Side-chain preferences of a minibinder for the nucleoid-associated protein RVIR1_04930

The target is RVIR1_04930, a nucleoid-associated protein from Gammaproteobacteria, or possibly one domain of it. Its binding site is a largely hydrophobic surface formed by two helical stretches, one near each end of the chain, with polar and charged residues alongside. Every structure and binding outcome described here is computed rather than measured.

Target sequence: MKVDLNNLLKQAQDMQSKMQSAQEELAKIVVTGETGGGLVKIDMDGRHTAKSMWLDPSLLKAILDPILLEETKKIIEELTIGAFNNALQKIEKASRQKLTDLTAQIQTKFTDSAIES

Starting binder, 68 residues: IPPSEFVRVWRRFVEKVKEATEEFVAKIAAGGLSEEEQEERARRFKEQVGRLFVEFAAGFAEVAAAES

Modelled complex:
């Protein structure tokens, strides 16, 4: 079975370039983590940077009630942690899918091109 | 926040491919190989990379199973 050395070297370099650029593609993924049926939402990117947060105004009204303040504060704290963890989970799922798809594309191209030369 | 296990498996895979490619390129660039020897090394490099793709897929599957 004959192998074209120059084409193989090119394909290997292209594969490495695509693998390196994939890190930047992962970093650009953005997800919205949420909890409490949408009461707290956090936007996070693939570098694990939280970009923004949204709190349902109903939670803010409850803070203004002195009787409910401490309980509402604890609920907001728990919902925020939940939204943050949900966002991390979504980043993980999106990153896994992206790397799976990219690796399959690279493997197919590398194997087919190197053989067909 | 620590990197996910999927990212760690992928990074290891990328590093192994890089090492295999650099070793292959260095052997070809050093010269002194016949055309037949170059073709054999190219064949072994392709096989090595093919095994790395299989190892990567197995690593991803193992991480996915542990998370279920």
């Amino acid at each position: 079975m004959k192998v074209d050395l120059n084409n193989l070297l090119k394909q290997a370099q292209d594969m490495q370039s695509k693998m390196q650029s994939a890190q930047e593609e992962l970093a650009k993924i953005v997800v919205t983590g949420e909890t409490g049926g949408g009461l707290v939402k956090i936007d996070m990117d693939g570098r694990h940077t939280a970009k923004s947060m949204w709190l349902d105004p109903s939670l803010l009204k409850a803070i203004l009630d002195p009787i409910l303040l401490e309980e509402t504060k604890k609920i907001i704290e728990e919902l925020t942690i939940g939204a943050f963890n949900n966002a991390l989970q979504k980043i993980e799922k999106a990153s896994r899918q992206k790397l799976t798809d990219l690796t399959a594309q690279i493997q197919t191209k590398f194997t087919d091109s190197a053989i067909e030369s | 926040i620590p990197p996910s296990e999927f990212v760690r498996v992928w990074r290891r895979f990328v590093e192994k491919v890089k090492e295999a490619t650099e070793e292959f390129v260095a052997k070809i660039a050093a010269g002194g190989l016949s055309e037949e020897e170059q073709e054999e090394r190219a064949r072994r490099f392709k096989e090595q990379v093919g095994r790395l793709f299989v190892e990567f897929a197995a690593g991803f599957a193992e991480v996915a199973a542990a998370e279920s």

The binder has two helices. Along the first, Trp10, Phe13, Val14 and Val17 gather around target Met19, while Phe24 and Ile28 reach target Leu5. Along the second, Phe45 meets target Leu8, Phe53 spans target Met15, Thr103, Ile106 and Gln107, and Phe60 rests on target Leu99. Each variant carries substitutions in the binder and is compared with the current lead, initially this starting design.

With S4Y, K18Q and A42I together, computed binding goes down. Tyr4 trades the serine's hydrogen bond to target Glu92 for one to His48, and Gln18 settles against target Gln16. Ile42 meets target Leu5 and Leu8, where alanine touched Val3. These plausible contacts do not explain the loss, and the starting design stays.

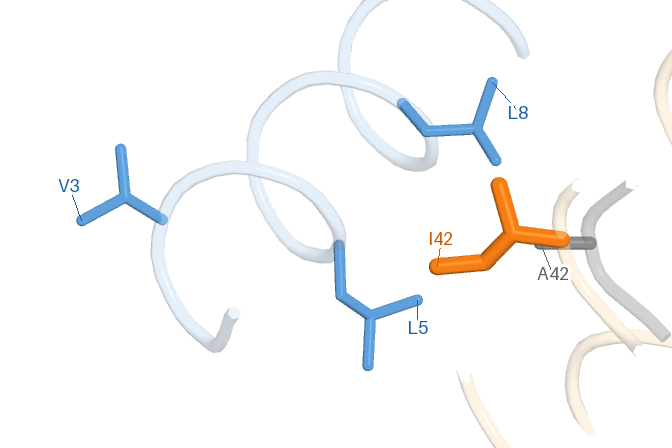
A42I beside target Val3, Leu5 and Leu8, with the old side chain gray, the new one orange and target residues blue. Throughout, dashed lines are the polar contacts of just the one model drawn; the discussion ignores those that don't recur across predictions.

F6P alone makes predicted affinity far lower. Phe6 lies against target Glu92 and Arg96, whereas the proline variant cannot be placed reliably. Proline removes both an aromatic surface and a backbone NH, which this design may be unable to spare.

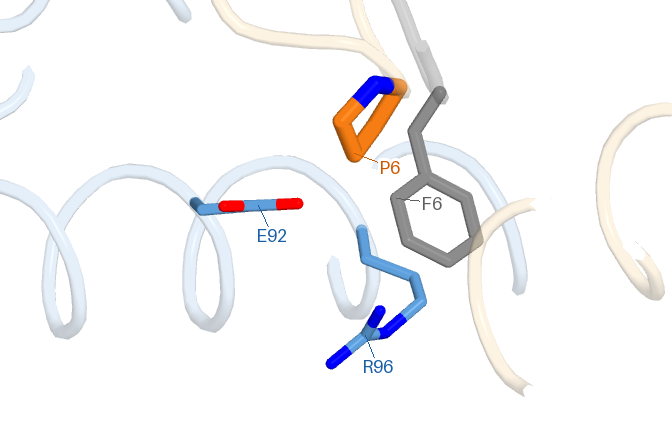
F6P with target Glu92 and Arg96.

The combination of R11L, A42F and F53I is far inferior by the score. No dependable binding arrangement emerges. Losing the broad contacts of binder Phe53 could be responsible, as could forcing a ring into position 42 near target Val3, but the effects cannot be separated.

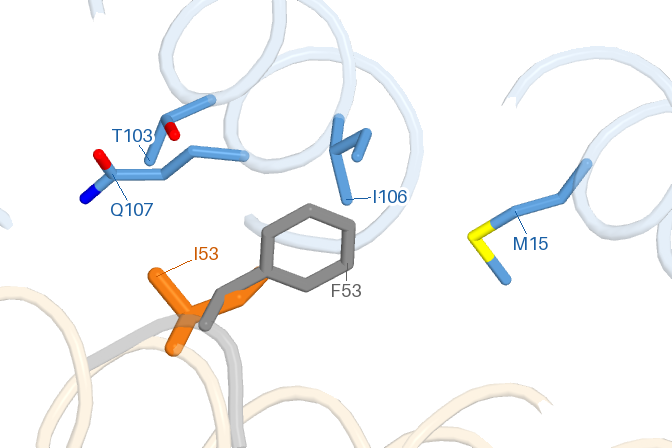
F53I with target Met15, Thr103, Ile106 and Gln107.

Pairing W10F with K46L lowers predicted affinity. Phe10 keeps the tryptophan's contacts with target Met19, Ala22, Gln23 and Leu99 and adds Thr103. Leu46 retains target Leu8 and Ala114 while exchanging Val3 for Phe110. The smaller ring or the missing lysine charge may matter, though the contacts show no clear defect.

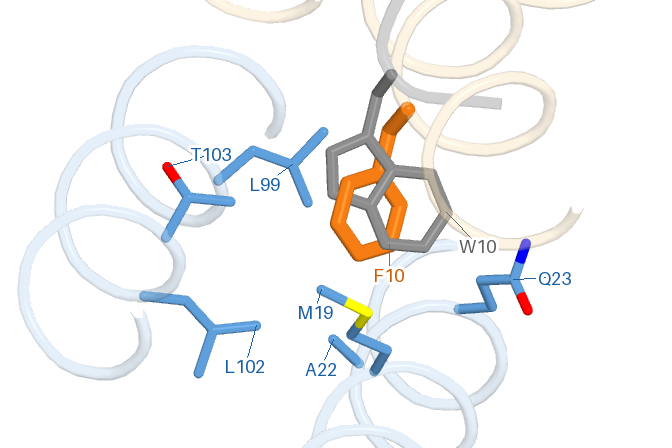
W10F among target Met19, Ala22, Gln23, Leu99, Leu102 and Thr103.

Computed binding goes down with F53E, and the binder's placement becomes uncertain. This substitution isolates position 53. The likely problem is that a carboxylate is costly to bury and cannot replace a ring lying against target Met15 and Ile106.

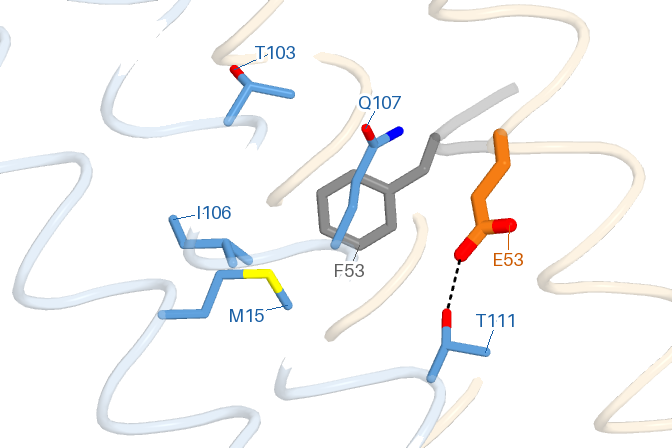
F53E with target Met15, Thr103, Ile106, Gln107 and Thr111.

The variant carrying V25K, V54E and A57K is superior by the score and becomes the current lead. Lys25 lies against target Leu9, which valine only grazed. Glu54 and Lys57 both hydrogen-bond to target Gln107 from positions that had no stable contact, and binder Glu35 gains a salt bridge to target Lys2. Longer polar side chains seem to extend the interface, although the credit belongs to the set.

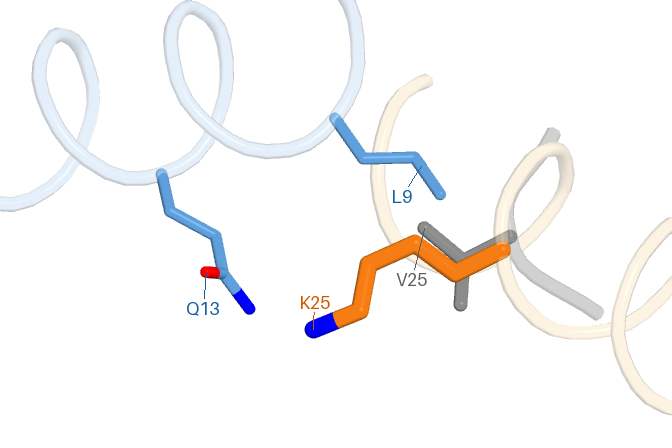
V25K beside target Leu9 and Gln13.

On this background, F6P leaves predicted affinity about the same and is not kept. Pro6 touches target Glu92 where Phe6 touched Arg96, and binder Glu67 gains a salt bridge to that arginine. Perhaps the additional contacts elsewhere now make the ring dispensable.

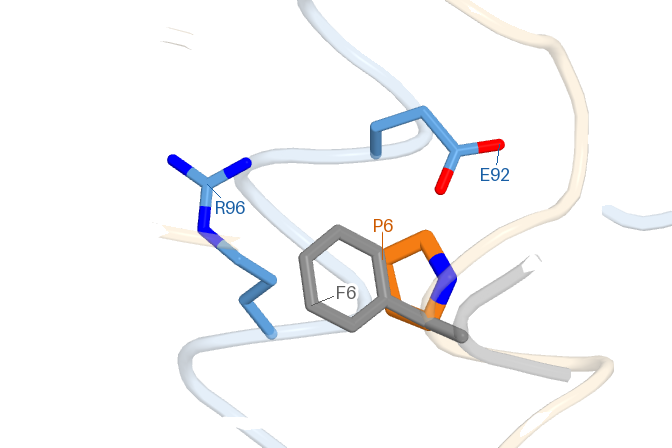
F6P near target Glu92 and Arg96.

With R41L, computed binding goes up, and the substitution is carried forward. Arg41 had no persistent partner on the target, and Leu41 only brushes target Leu5, so direct contact explains little. Binder Ile28 gains target Leu9, while the salt bridge to target Lys2 disappears. The benefit may be indirect, through how the binder's helices sit together.

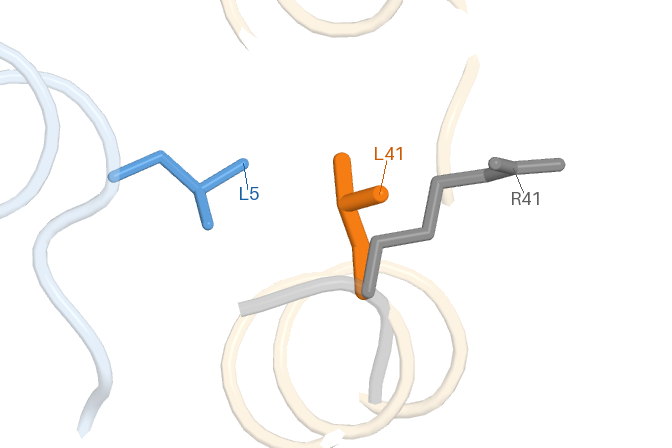
R41L beside target Leu5.

A42I by itself is far inferior by the score. Alanine sits just within reach of target Val3, Leu5 and Leu8, and isoleucine presses against both leucines. Meanwhile binder Lys25 and Ile28 lose target Leu9, and binder Gln38 loses target Leu5. The branched side chain probably wedges this end of the interface apart, despite contacts gained farther along.

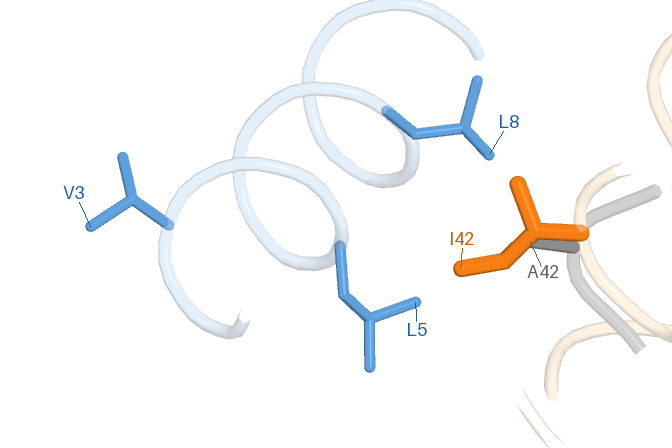
A42I with target Val3, Leu5 and Leu8.

Predicted affinity is essentially unchanged by F56T, so the current lead stands. Threonine gives up the ring's contact with target Thr103, but binder Trp10 picks up target Leu102 and Thr103, which may compensate.

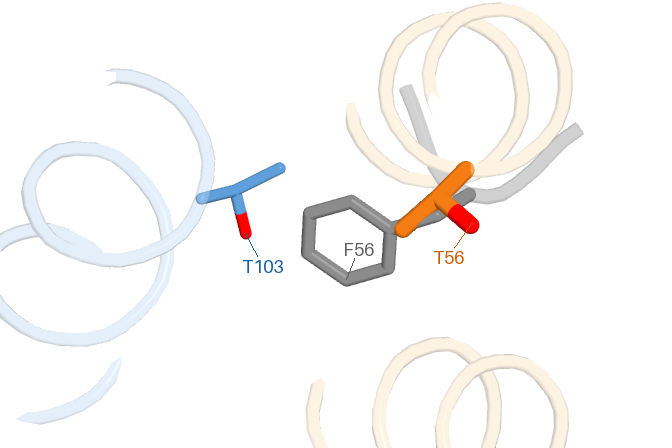
F56T beside target Thr103.

Together, I28Y, L41Y and F53I send computed binding sharply down. Tyr28 loses target Leu9 but hydrogen-bonds to Asn6, and Tyr41 finds no lasting contact. Ile53 keeps only target Gln107, giving up Met15, Thr103 and Ile106. That retreat is a likely contributor, suggesting that hydrophobicity without the ring's reach is insufficient, though the tyrosines may share the blame.

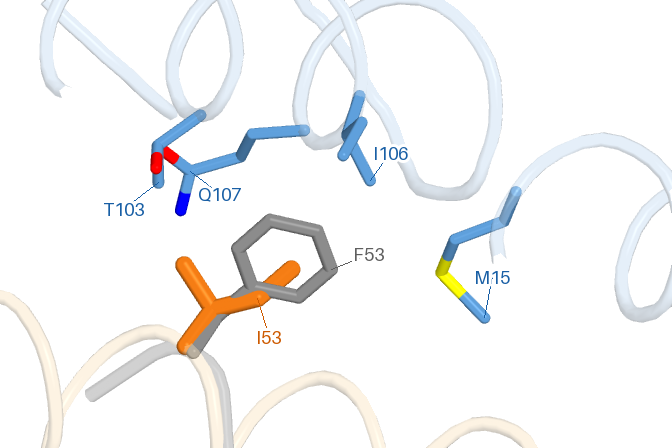
F53I among target Met15, Thr103, Ile106 and Gln107.

K57R is level with the current lead by the score and is not adopted. Arginine hydrogen-bonds to target Gln107 as lysine does, so either long, basic donor appears to serve.

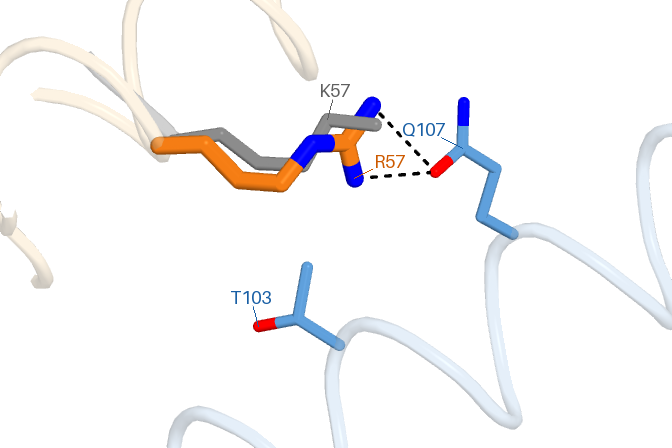
K57R with target Thr103 and Gln107.

After I1Y, computed binding holds steady. Both side chains lie against target His48 and Leu88 from the binder's N-terminal loop. The ring finds no new partner, and Ile1 stays.

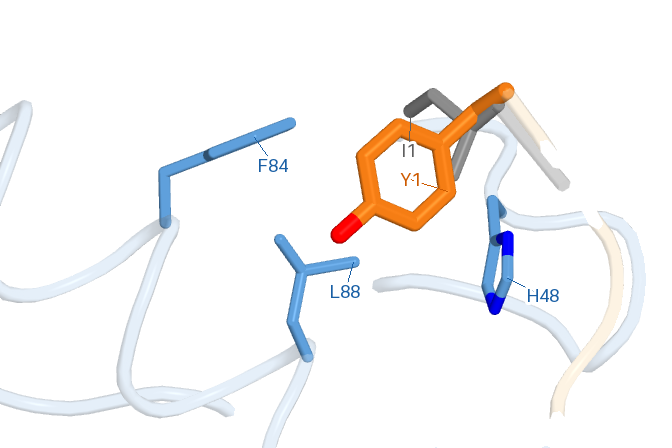
I1Y near target His48, Phe84 and Leu88.

Predicted affinity is much lower with F13G and A42E, and the complex cannot be modelled with confidence. Glycine removes the ring that covered target Met19 and tends to destabilize helices. Glutamate brings bulk and charge close to target Val3, Leu5 and Leu8. Either could account for the loss.

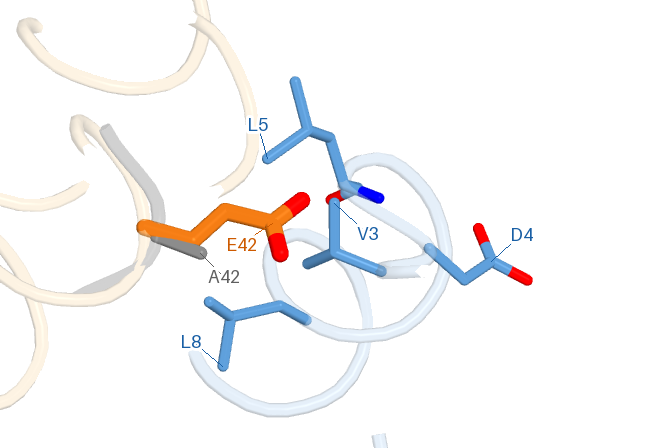
A42E, laid onto the earlier design's pose, with target Val3, Asp4, Leu5 and Leu8.

Combining F6P and F56T gives higher predicted affinity, and both enter the current lead. Pro6 retains target Glu92 and Arg96 and adds Ser95, while Thr56 only skims target Thr103. Elsewhere binder Thr21, Phe60 and Val63 gain target Gln16, Thr100 and Arg96, respectively, though some other contacts lapse. F56T alone was neutral on the same lead, and F6P was harmful or neutral on earlier ones. Removing both rings may let the helices settle differently against the target.

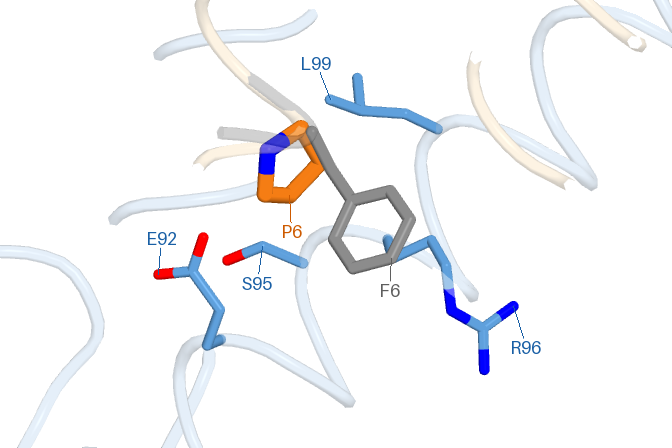
F6P with target Glu92, Ser95, Arg96 and Leu99.

E5W, K18R and E54G together make no appreciable difference to computed binding and are set aside. Trp5 and Arg18 remain at the fringes of target Glu92 and Gln16. Gly54 loses the hydrogen bond to target Gln107, which suggests that this bond is dispensable while binder Lys57 is present.

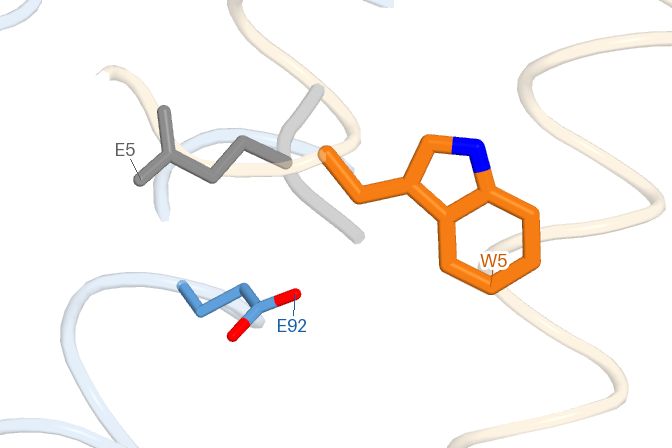
E5W beside target Glu92.

A variant with E35Y and F53Q is far inferior by the score. Tyr35 makes fuller contact with target Lys2, but Gln53 holds only target Gln107 and loses Met15, Ile106 and Phe110. Given the other replacements at position 53, the lost hydrophobic bridge is the likelier cause.

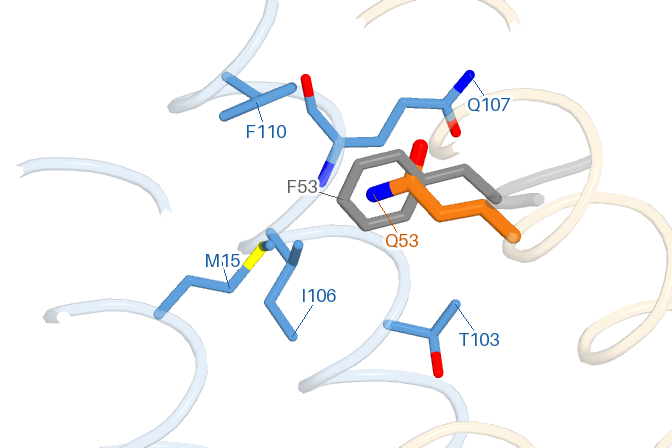
F53Q with target Met15, Thr103, Ile106, Gln107 and Phe110.

Q38Y with E39F leaves predicted affinity about where it was, and neither is retained. Tyr38 rests on target Leu5 as glutamine did, and Phe39 contacts target Met1 in place of Val3. Extra aromatic surface seems to offer little here.

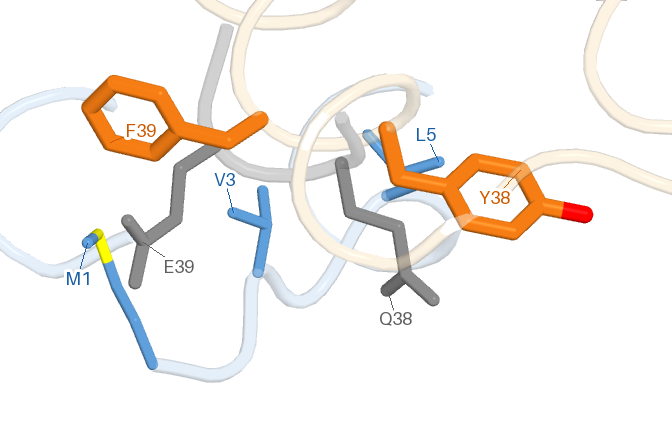
Q38Y and E39F with target Met1, Val3 and Leu5.

F13L is comparable to the current lead by the score and does not replace it. Leucine maintains the contact with target Met19, so an aliphatic side chain appears adequate at this position.

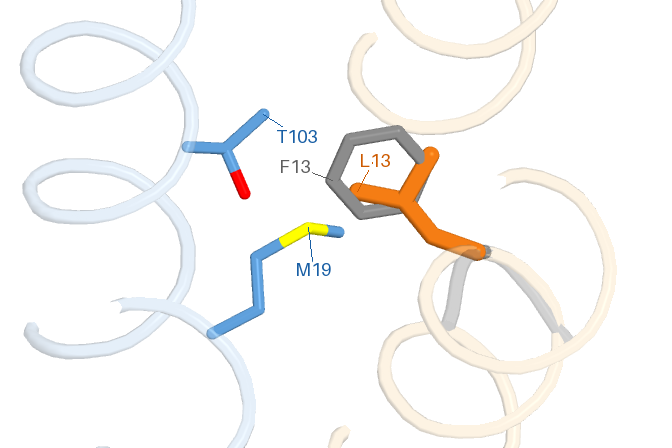
F13L near target Met19 and Thr103.

The best design overall carries F6P, V25K, R41L, V54E, F56T and A57K. Its predicted affinity is far higher than that of the start, and its interface is modelled with confidence.

Final binder: IPPSEPVRVWRRFVEKVKEATEEFKAKIAAGGLSEEEQEELARRFKEQVGRLFEETKAGFAEVAAAES

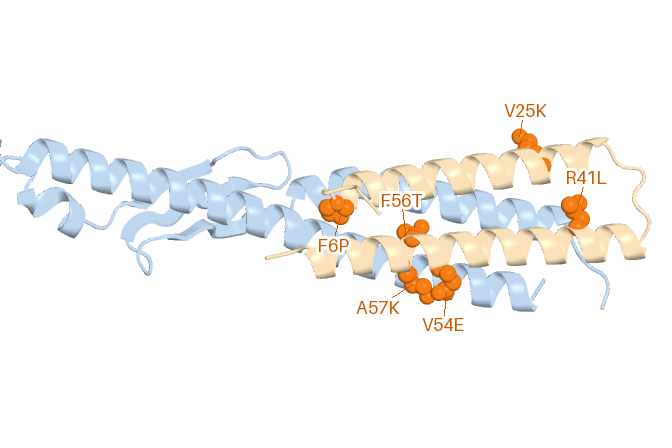
The whole final complex, with the target pale blue, the binder pale orange and side chains that differ from the start as orange spheres.

The predictions favor a continuous hydrophobic face that joins the target's two helical stretches. The clearest preference is for phenylalanine at binder position 53, spanning target Met15, Ile106, Gln107 and Phe110. Binder Trp10 makes a similar bridge from target Met19 to Leu99, although it was never changed alone, and position 13 accepts phenylalanine or leucine. Binder Phe24, Ile28, Phe45, Val49 and Phe60 complete the modelled face.

Around that face, the predictions favor long polar side chains: binder Lys25 over target Leu9, and lysine or arginine at 57 toward target Gln107, with binder Glu54 apparently optional. They also favor leucine at 41, alanine at 42, and proline at 6 paired with threonine at 56 once the other substitutions are in place. They argue against replacing binder Phe53 or enlarging binder Ala42, and they show no benefit from adding aromatic rings at the periphery.